The binder covers a patch of helices and loops on IspD (2-C-methyl-D-erythritol 4-phosphate cytidylyltransferase) from Wigglesworthia glossinidia brevipalpis. This surface combines the amino terminus, several hydrophobic side chains and a scattering of lysines. Every structure and outcome here comes from computation, not experiment.

Target: MINHPEIIVIFPAAGIGKRMGYKYPKQYIKIKNKTILEHSISLFIDKIYVKKILIAINKKDYWFNKLSILKNKKINIVIGGKSRTESVISALKFVSKVDWVLVHDAVRPCLHKNDLNKLLKVINISPFGAILAAPIYDTVKKSYGNFISHTIKRNKLWRALTPQLFNLKILINCLKIITSKGEIITDESSALEKCGYKLNLVHGRSDNIKITYPEDLNFANFFINNIKE

Starting antibody Fv: VH: QVQLVQSGAEVKKPGSSVKVSCKASGGTFSDYAMHWVRQAPGQGLEWIGYIIPIFGTAEYNQKFKDKATITADESTNTAYMELSSLRSEDTAVYYCARERYESEGYLFDYWGQGTLVTVSS VL: DIQMTQSPSTLSASVGDRVTITCSASSSISDMHWYQQKPGKAPKLLIYAASSLESGVPARFSGSGSGTEFTLTISSLQPDDFATYYCQQYNSYPYTFGQGTKVEVK

Computed backbone of the complex, before any changes:
Amino acid sequence: MINHPEIIVIFPAAGIGKRMGYKYPKQYIKIKNKTILEHSISLFIDKIYVKKILIAINKKDYWFNKLSILKNKKINIVIGGKSRTESVISALKFVSKVDWVLVHDAVRPCLHKNDLNKLLKVINISPFGAILAAPIYDTVKKSYGNFISHTIKRNKLWRALTPQLFNLKILINCLKIITSKGEIITDESSALEKCGYKLNLVHGRSDNIKITYPEDLNFANFFINNIKE
Amino acid sequence: QVQLVQSGAEVKKPGSSVKVSCKASGGTFSDYAMHWVRQAPGQGLEWIGYIIPIFGTAEYNQKFKDKATITADESTNTAYMELSSLRSEDTAVYYCARERYESEGYLFDYWGQGTLVTVSS
Amino acid sequence: DIQMTQSPSTLSASVGDRVTITCSASSSISDMHWYQQKPGKAPKLLIYAASSLESGVPARFSGSGSGTEFTLTISSLQPDDFATYYCQQYNSYPYTFGQGTKVEVK
């Protein structure tokens, strides 16, 4: 029996390109001859504690099969669902013989190894899990229609990042409970919160960006160079 | 490029202990497995065990479970192996080696230069 | 434990010879490596995953085999190739090495 943790990593990558009006999903846009998806995977692929990588893709995904990453035996494909939550649930059906799961956005190509390592150390101190997060630096406003309602006090507020680390059995159970109640969640950590579990908050870097707008490609190109340094 | 630099040769008396160090530079230390392998004079290679520094727990070949203690210090990027209750048959060159996964399997991508431990009265 | 047995233990050869070294596993394995070791030096990886050539290793080295039988071949021996060669399985713990094959000048 191996004493160190073994981990499975889930990438929900079923895409929303149809809603964005683009002809193909943004995770397949290339930076330095690799797709954003491939960059997002790259930090995990060569670690001996990563047993398997599960990528949840759209049923009609025409782009994944062209990627050379398919040759890597750690990479496994599952068919995702209509939502991020359904895609993660689909991947979890193929997860066994590990205690821990990471969930990471397919469009966060700029993760630093030190942030991942800090997150993983939570395994030694928590039975539940943790997320990477960054402080909010800008003033936060709540809106009413197109008007400012008020300023939200930003101390103790954090932007949730990925990866997010979860105890496998707890995550599965919480997602079952939340979906049976018909509740809507924005990330997997809120399922554990709603079930009363205390997750650790791990301070991550602000440059762990999610590619959302065209200008993010320029930032990602710059940040990826700094990681390789 | 990654370099693994080991501590210098040791001459020890039977019954004593020795702690061999392996310092990594030029790359990632904490999230790769650091293995220890020994080679007695004129003999082949024997695998001792490994540690993944971020988790702090070591795995051992059963043969060496009561002989070796493997640790790591992330602040100095250094792995250690302590050998206890030394006997003359523990005379060997001790290597550290870093392991990673490469597409279809695990491999030792970098090796230290070796540390000769001589046990004699 | 999986035992790895190399043959021959010692091999005398001349520059230009085709050299073949075999490694037998005590049970079926999918994954093994070949290393070269010169006196006073650490082992150097030559072939990983039975047949994949490590970066910077000359094309005259090749590996083959599956199951329990594996072969390292040097197509045309060069002066730099006189060394001891080891196979290693990483299919299961404990990792084990063959006893070595010394290739020496004839």

Binder residues carry H: or L: for the heavy or light chain, and target residues have no prefix. Numbering is sequential along each chain. Each step modifies the baseline, the best design so far.

## Step 1: Two heavy-chain loops

Problem: Suppose we introduce H:I54→L and H:S103→G. What happens to binding?

Solution: It is predicted to weaken. In CDR-H2, leucine meets Y49, N117, L120 and K121, as isoleucine does. In CDR-H3, glycine keeps serine's backbone hydrogen bond to K73. However, H:Y101 loses its backbone bond to D46, and neither substitution can be blamed alone.

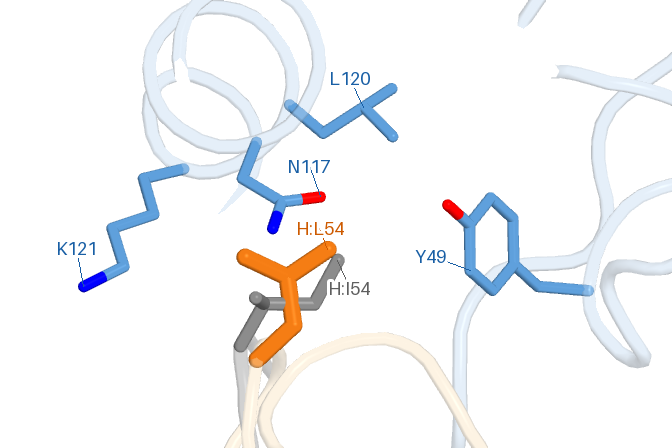
H:I54→L beside Y49, N117, L120 and K121, with the old side chain gray, the new orange and the target blue. Each close-up shows one of several predicted models, with close polar atoms joined by dashes; a bond that most other predictions lack is treated as absent in the text.

## Step 2: Isoleucine and glycine

Problem: Do H:T57→I and H:R100→G reduce binding?

Solution: No, predicted binding holds, and the baseline stays. Isoleucine in CDR-H2 rests against N3 and H4, which threonine only grazes. Glycine gives up arginine's faint contact with D46 and I48, and nearby contacts shift, so gains and losses may cancel.

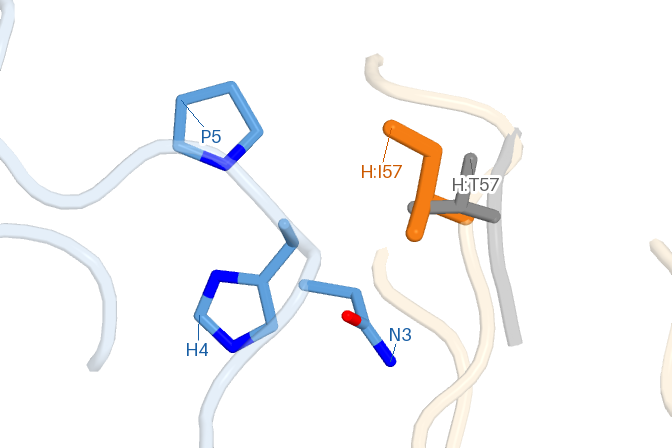
H:T57→I beside N3, H4 and P5.

## Step 3: The start of CDR-H3

Problem: Do H:E99→L and H:R100→G lower affinity?

Solution: No, computed affinity is about the same, and neither is kept. Leucine lies against I48 as glutamate does, while glycine makes no lasting contact. H:Y101 trades its bond to D46 for one to N72, perhaps an even exchange.

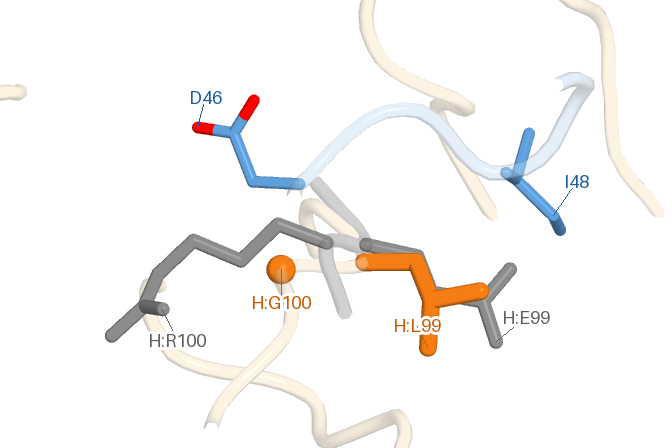
H:E99→L and H:R100→G beside D46 and I48.

## Step 4: A ring in CDR-H2

Problem: Can you tell whether the H:I54→Y variant binds less or more avidly than the baseline?

Solution: Far less avidly, by prediction. Isoleucine sits among Y49, N117, L120 and K121, whereas the tyrosine variant cannot be placed reliably on the target. The ring may be too bulky for that niche.

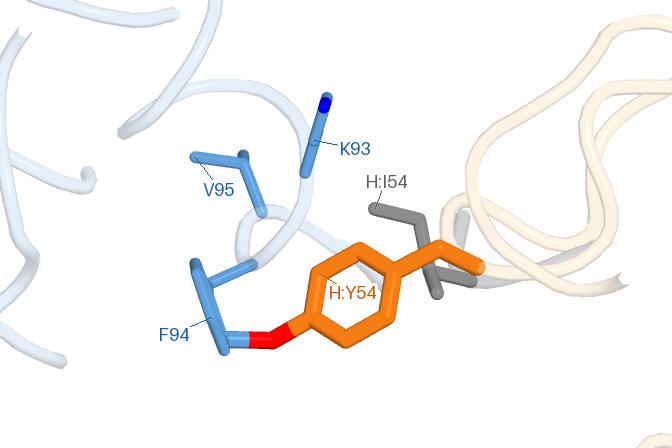
H:I54→Y with K93, F94 and V95, the old binder laid onto the new pose.

## Step 5: Two glutamates

Problem: Suppose we make H:E99→Q and H:E104→S. How does binding respond?

Solution: It is predicted to improve slightly, and both enter the baseline. Glutamine keeps the contact with I48, and serine the contact with K73. Two negative charges disappear, but the unchanged contacts do not explain the gain.

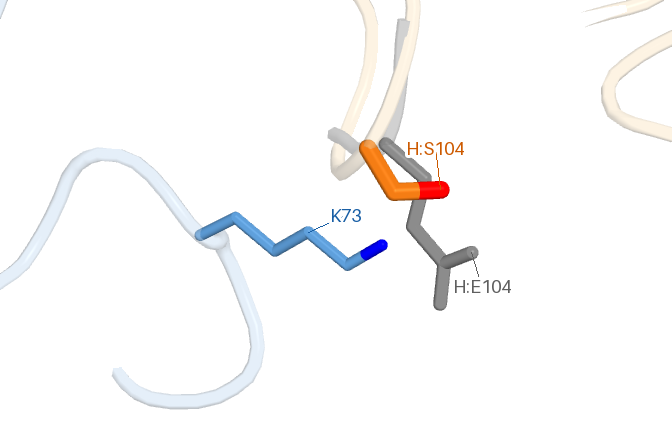
H:E104→S beside K73.

## Step 6: Across CDR-H2 and CDR-H3

Problem: Do H:T57→I, H:R100→G, H:E102→T, H:S103→G and H:G105→E together reduce binding?

Solution: No, they increase predicted binding, and all are carried forward. H:I57 settles against N3 and H4, and H:E105 forms a salt bridge to K73 where glycine offers nothing. H:G103 drops serine's bond to the K73 backbone, while H:S104 gains one. H:G100 and H:T102 have no stable target partner. The added packing and charge pairing may help, but no substitution is isolated.

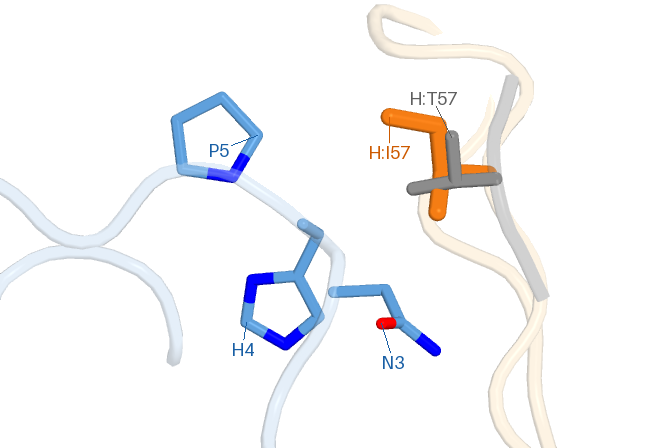
H:T57→I near N3, H4 and P5.

## Step 7: Leucine and glutamate

Problem: Do H:I54→L and H:Q99→E lower affinity?

Solution: Yes, modelled affinity falls. Both positions keep their partners, but neighbouring H:F55 loses L120. That loss, or the charge restored beside hydrophobic I48, could contribute.

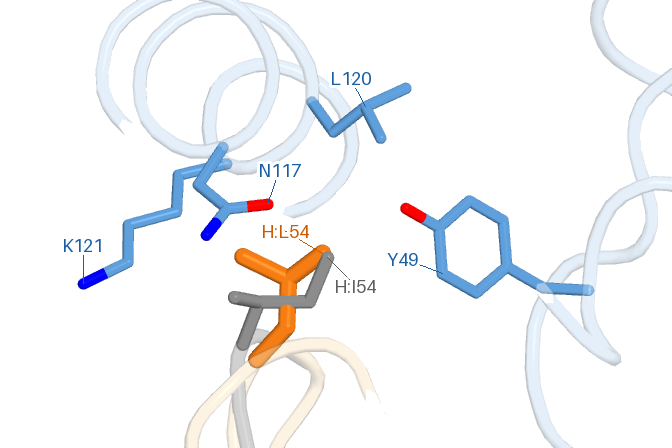
H:I54→L among Y49, N117, L120 and K121.

## Step 8: Both chains

Problem: With H:E105→T, L:S30→D and L:Y90→H, would you expect less or more avid binding?

Solution: Probably less avid, though the prediction is uncertain, so the baseline stays. Threonine gives up the salt bridge to K73, and the new CDR-L1 aspartate only brushes that lysine, perhaps too little to compensate. In CDR-L3, neither L:Y90 nor L:H90 engages the target.

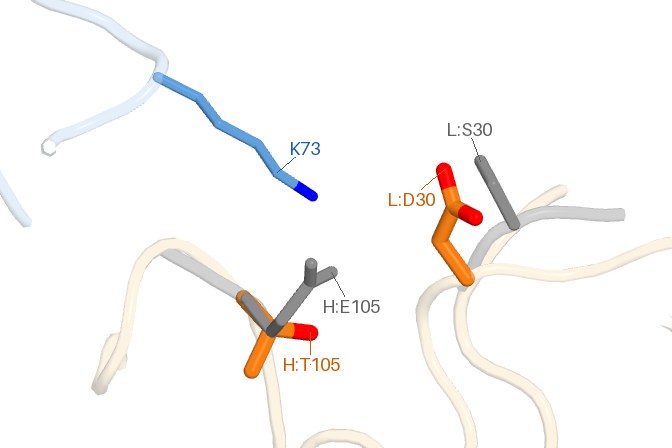
H:E105→T and L:S30→D beside K73.

## Step 9: A ring in CDR-H1

Problem: Suppose H:G27→Y is introduced. What becomes of binding?

Solution: It is predicted to weaken greatly. Neither residue holds a target contact, and H:D31 even gains a hydrogen bond to N117, so contacts do not explain this. The loop may need glycine's backbone freedom.

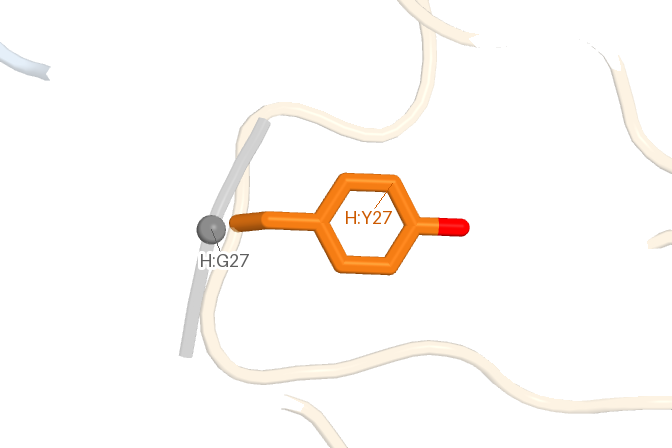
H:G27→Y, with no target residue close enough to draw.

## Step 10: Combining substitutions

Problem: Do H:I54→L, H:E105→T, L:S30→D and L:Y90→H reduce binding?

Solution: No, predicted binding rises slightly, making this the baseline. Leucine keeps isoleucine's partners, L:D30 skims K73, and L:H90 remains unengaged. As H:T105 releases K73, L:D31 takes over the salt bridge, while H:A33 and H:Y50 regain I48. Only H:I54→L separates this from step 8, so leucine appears helpful here, although it belongs to poorer combinations in steps 1 and 7.

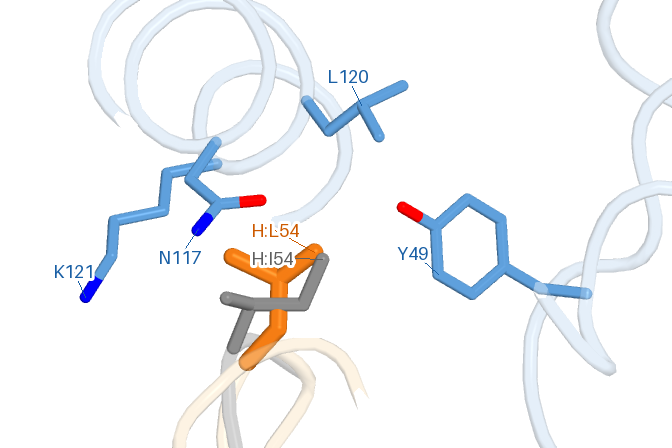
H:I54→L beside Y49, N117, L120 and K121.

## Step 11: Tyrosine to aspartate

Problem: Does H:Y106→D lower affinity?

Solution: Yes, computed affinity drops. This CDR-H3 tyrosine lies against I48 and K74, and hydrogen-bonds to K74 and the K47 backbone. Aspartate keeps none of this. Its charge might seem suited to the lysines, but the site apparently needs the ring's reach and surface.

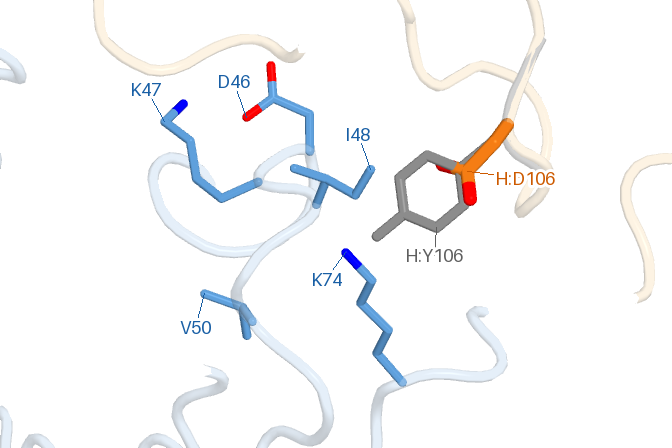
H:Y106→D beside D46, K47, I48, V50 and K74.

## Step 12: Moving charges

Problem: Would you say the variant with H:Q99→R, H:T105→E and L:D30→S binds less or more avidly?

Solution: Far less avidly, as modelled. Arginine presses on I48, which glutamine now only grazes. H:E105 pairs with K73, but L:S30 loses touch with it, as does the hydrogen bond from H:S104, and H:Y50 leaves I48. A bulky positive side chain may fit poorly on this lysine-rich surface, though it is not tested alone.

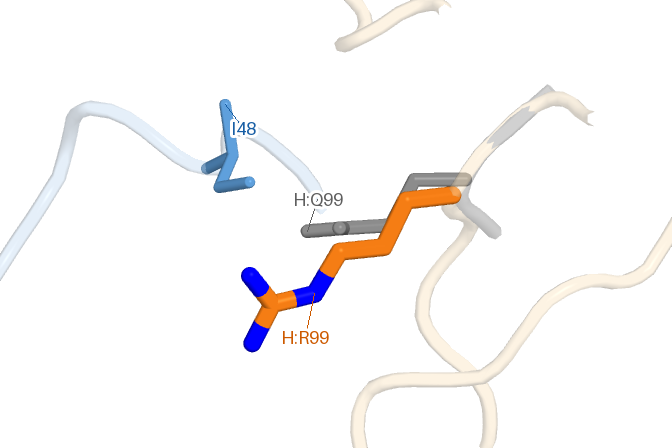
H:Q99→R beside I48.

## Step 13: Moving a branch

Problem: Suppose we introduce H:I52→L, H:G100→S and H:T105→E. What happens to binding?

Solution: It is expected to weaken sharply. Leucine retains H4, I48 and Y49, and serine, like glycine, finds no partner. H:E105 gains the K73 salt bridge as L:D31 loses it, and H:Y106 no longer lies against K74. These shifts do not clearly account for so large a drop.

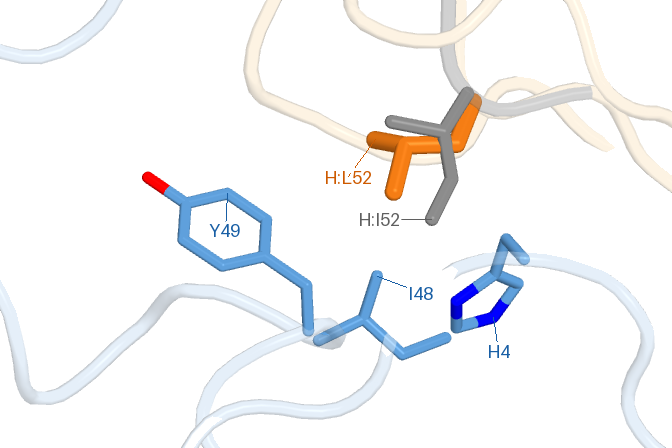
H:I52→L beside H4, I48 and Y49.

## Step 14: CDR-H3 and CDR-L1

Problem: Do H:T105→E, H:L107→Y and L:D30→S reduce binding?

Solution: Yes, predicted binding falls. H:Y107, like leucine, makes no lasting contact, and L:S30, like aspartate, skims K73. H:E105 bridges to K73, but L:D31 and H:S104 lose their bonds to it, possibly a poor trade.

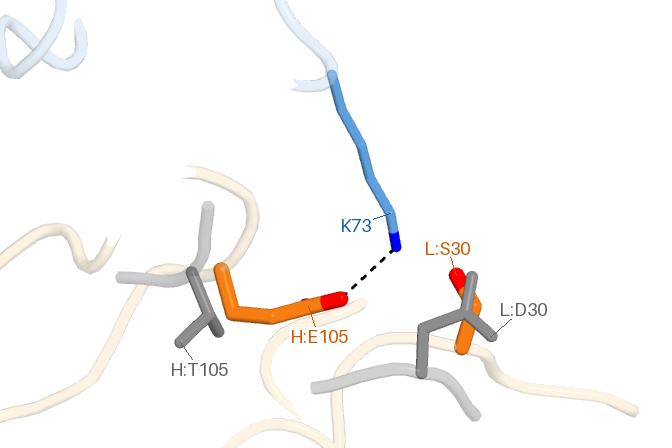
L:D30→S and H:T105→E beside K73.

## What the target wants

The best design is that of step 10, predicted to bind far better than the start, with moderate confidence in its interface.

Final Fv: VH: QVQLVQSGAEVKKPGSSVKVSCKASGGTFSDYAMHWVRQAPGQGLEWIGYIIPLFGIAEYNQKFKDKATITADESTNTAYMELSSLRSEDTAVYYCARQGYTGSTYLFDYWGQGTLVTVSS VL: DIQMTQSPSTLSASVGDRVTITCSASSSIDDMHWYQQKPGKAPKLLIYAASSLESGVPARFSGSGSGTEFTLTISSLQPDDFATYYCQQHNSYPYTFGQGTKVEVK

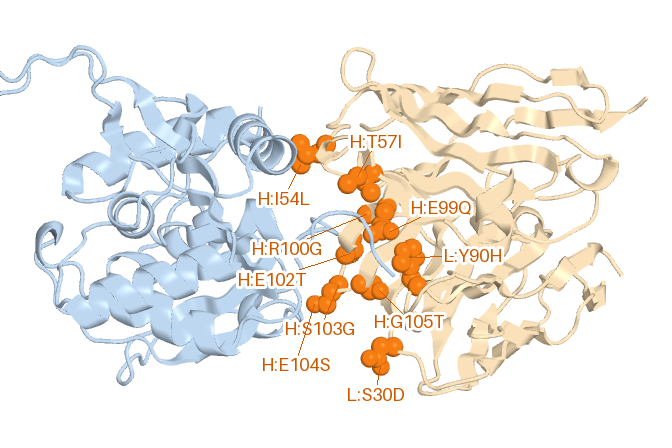
The final complex, with the target pale blue, the binder pale orange and side chains that differ from the start as orange spheres.

The predictions favor a hydrophobic CDR-H2, with H:I52, H:L54, H:F55 and H:I57 covering the surface around H4, I48, Y49 and L120. Heavy position 54 suits an aliphatic side chain, with the choice of isoleucine or leucine depending on context. In CDR-H3, H:Y101 and H:Y106 supply aromatic packing and hydrogen bonds around K74, and the best design has neutral residues at heavy positions 99, 104 and 105.

Polar contacts complete the modelled interface. H:T28, H:Y32, H:Y50 and H:E59 hydrogen-bond to K113, D46, H4 and N3 respectively, while acidic H:D31, H:E74 and L:D31 pair with K47, K121 and K73.

The predictions argue against tyrosine at heavy positions 27 and 54 and aspartate at 106. More tentatively, they disfavor H:R99, H:L52 and restoring H:E105 once L:D31 pairs with K73, since these appear only alongside other substitutions.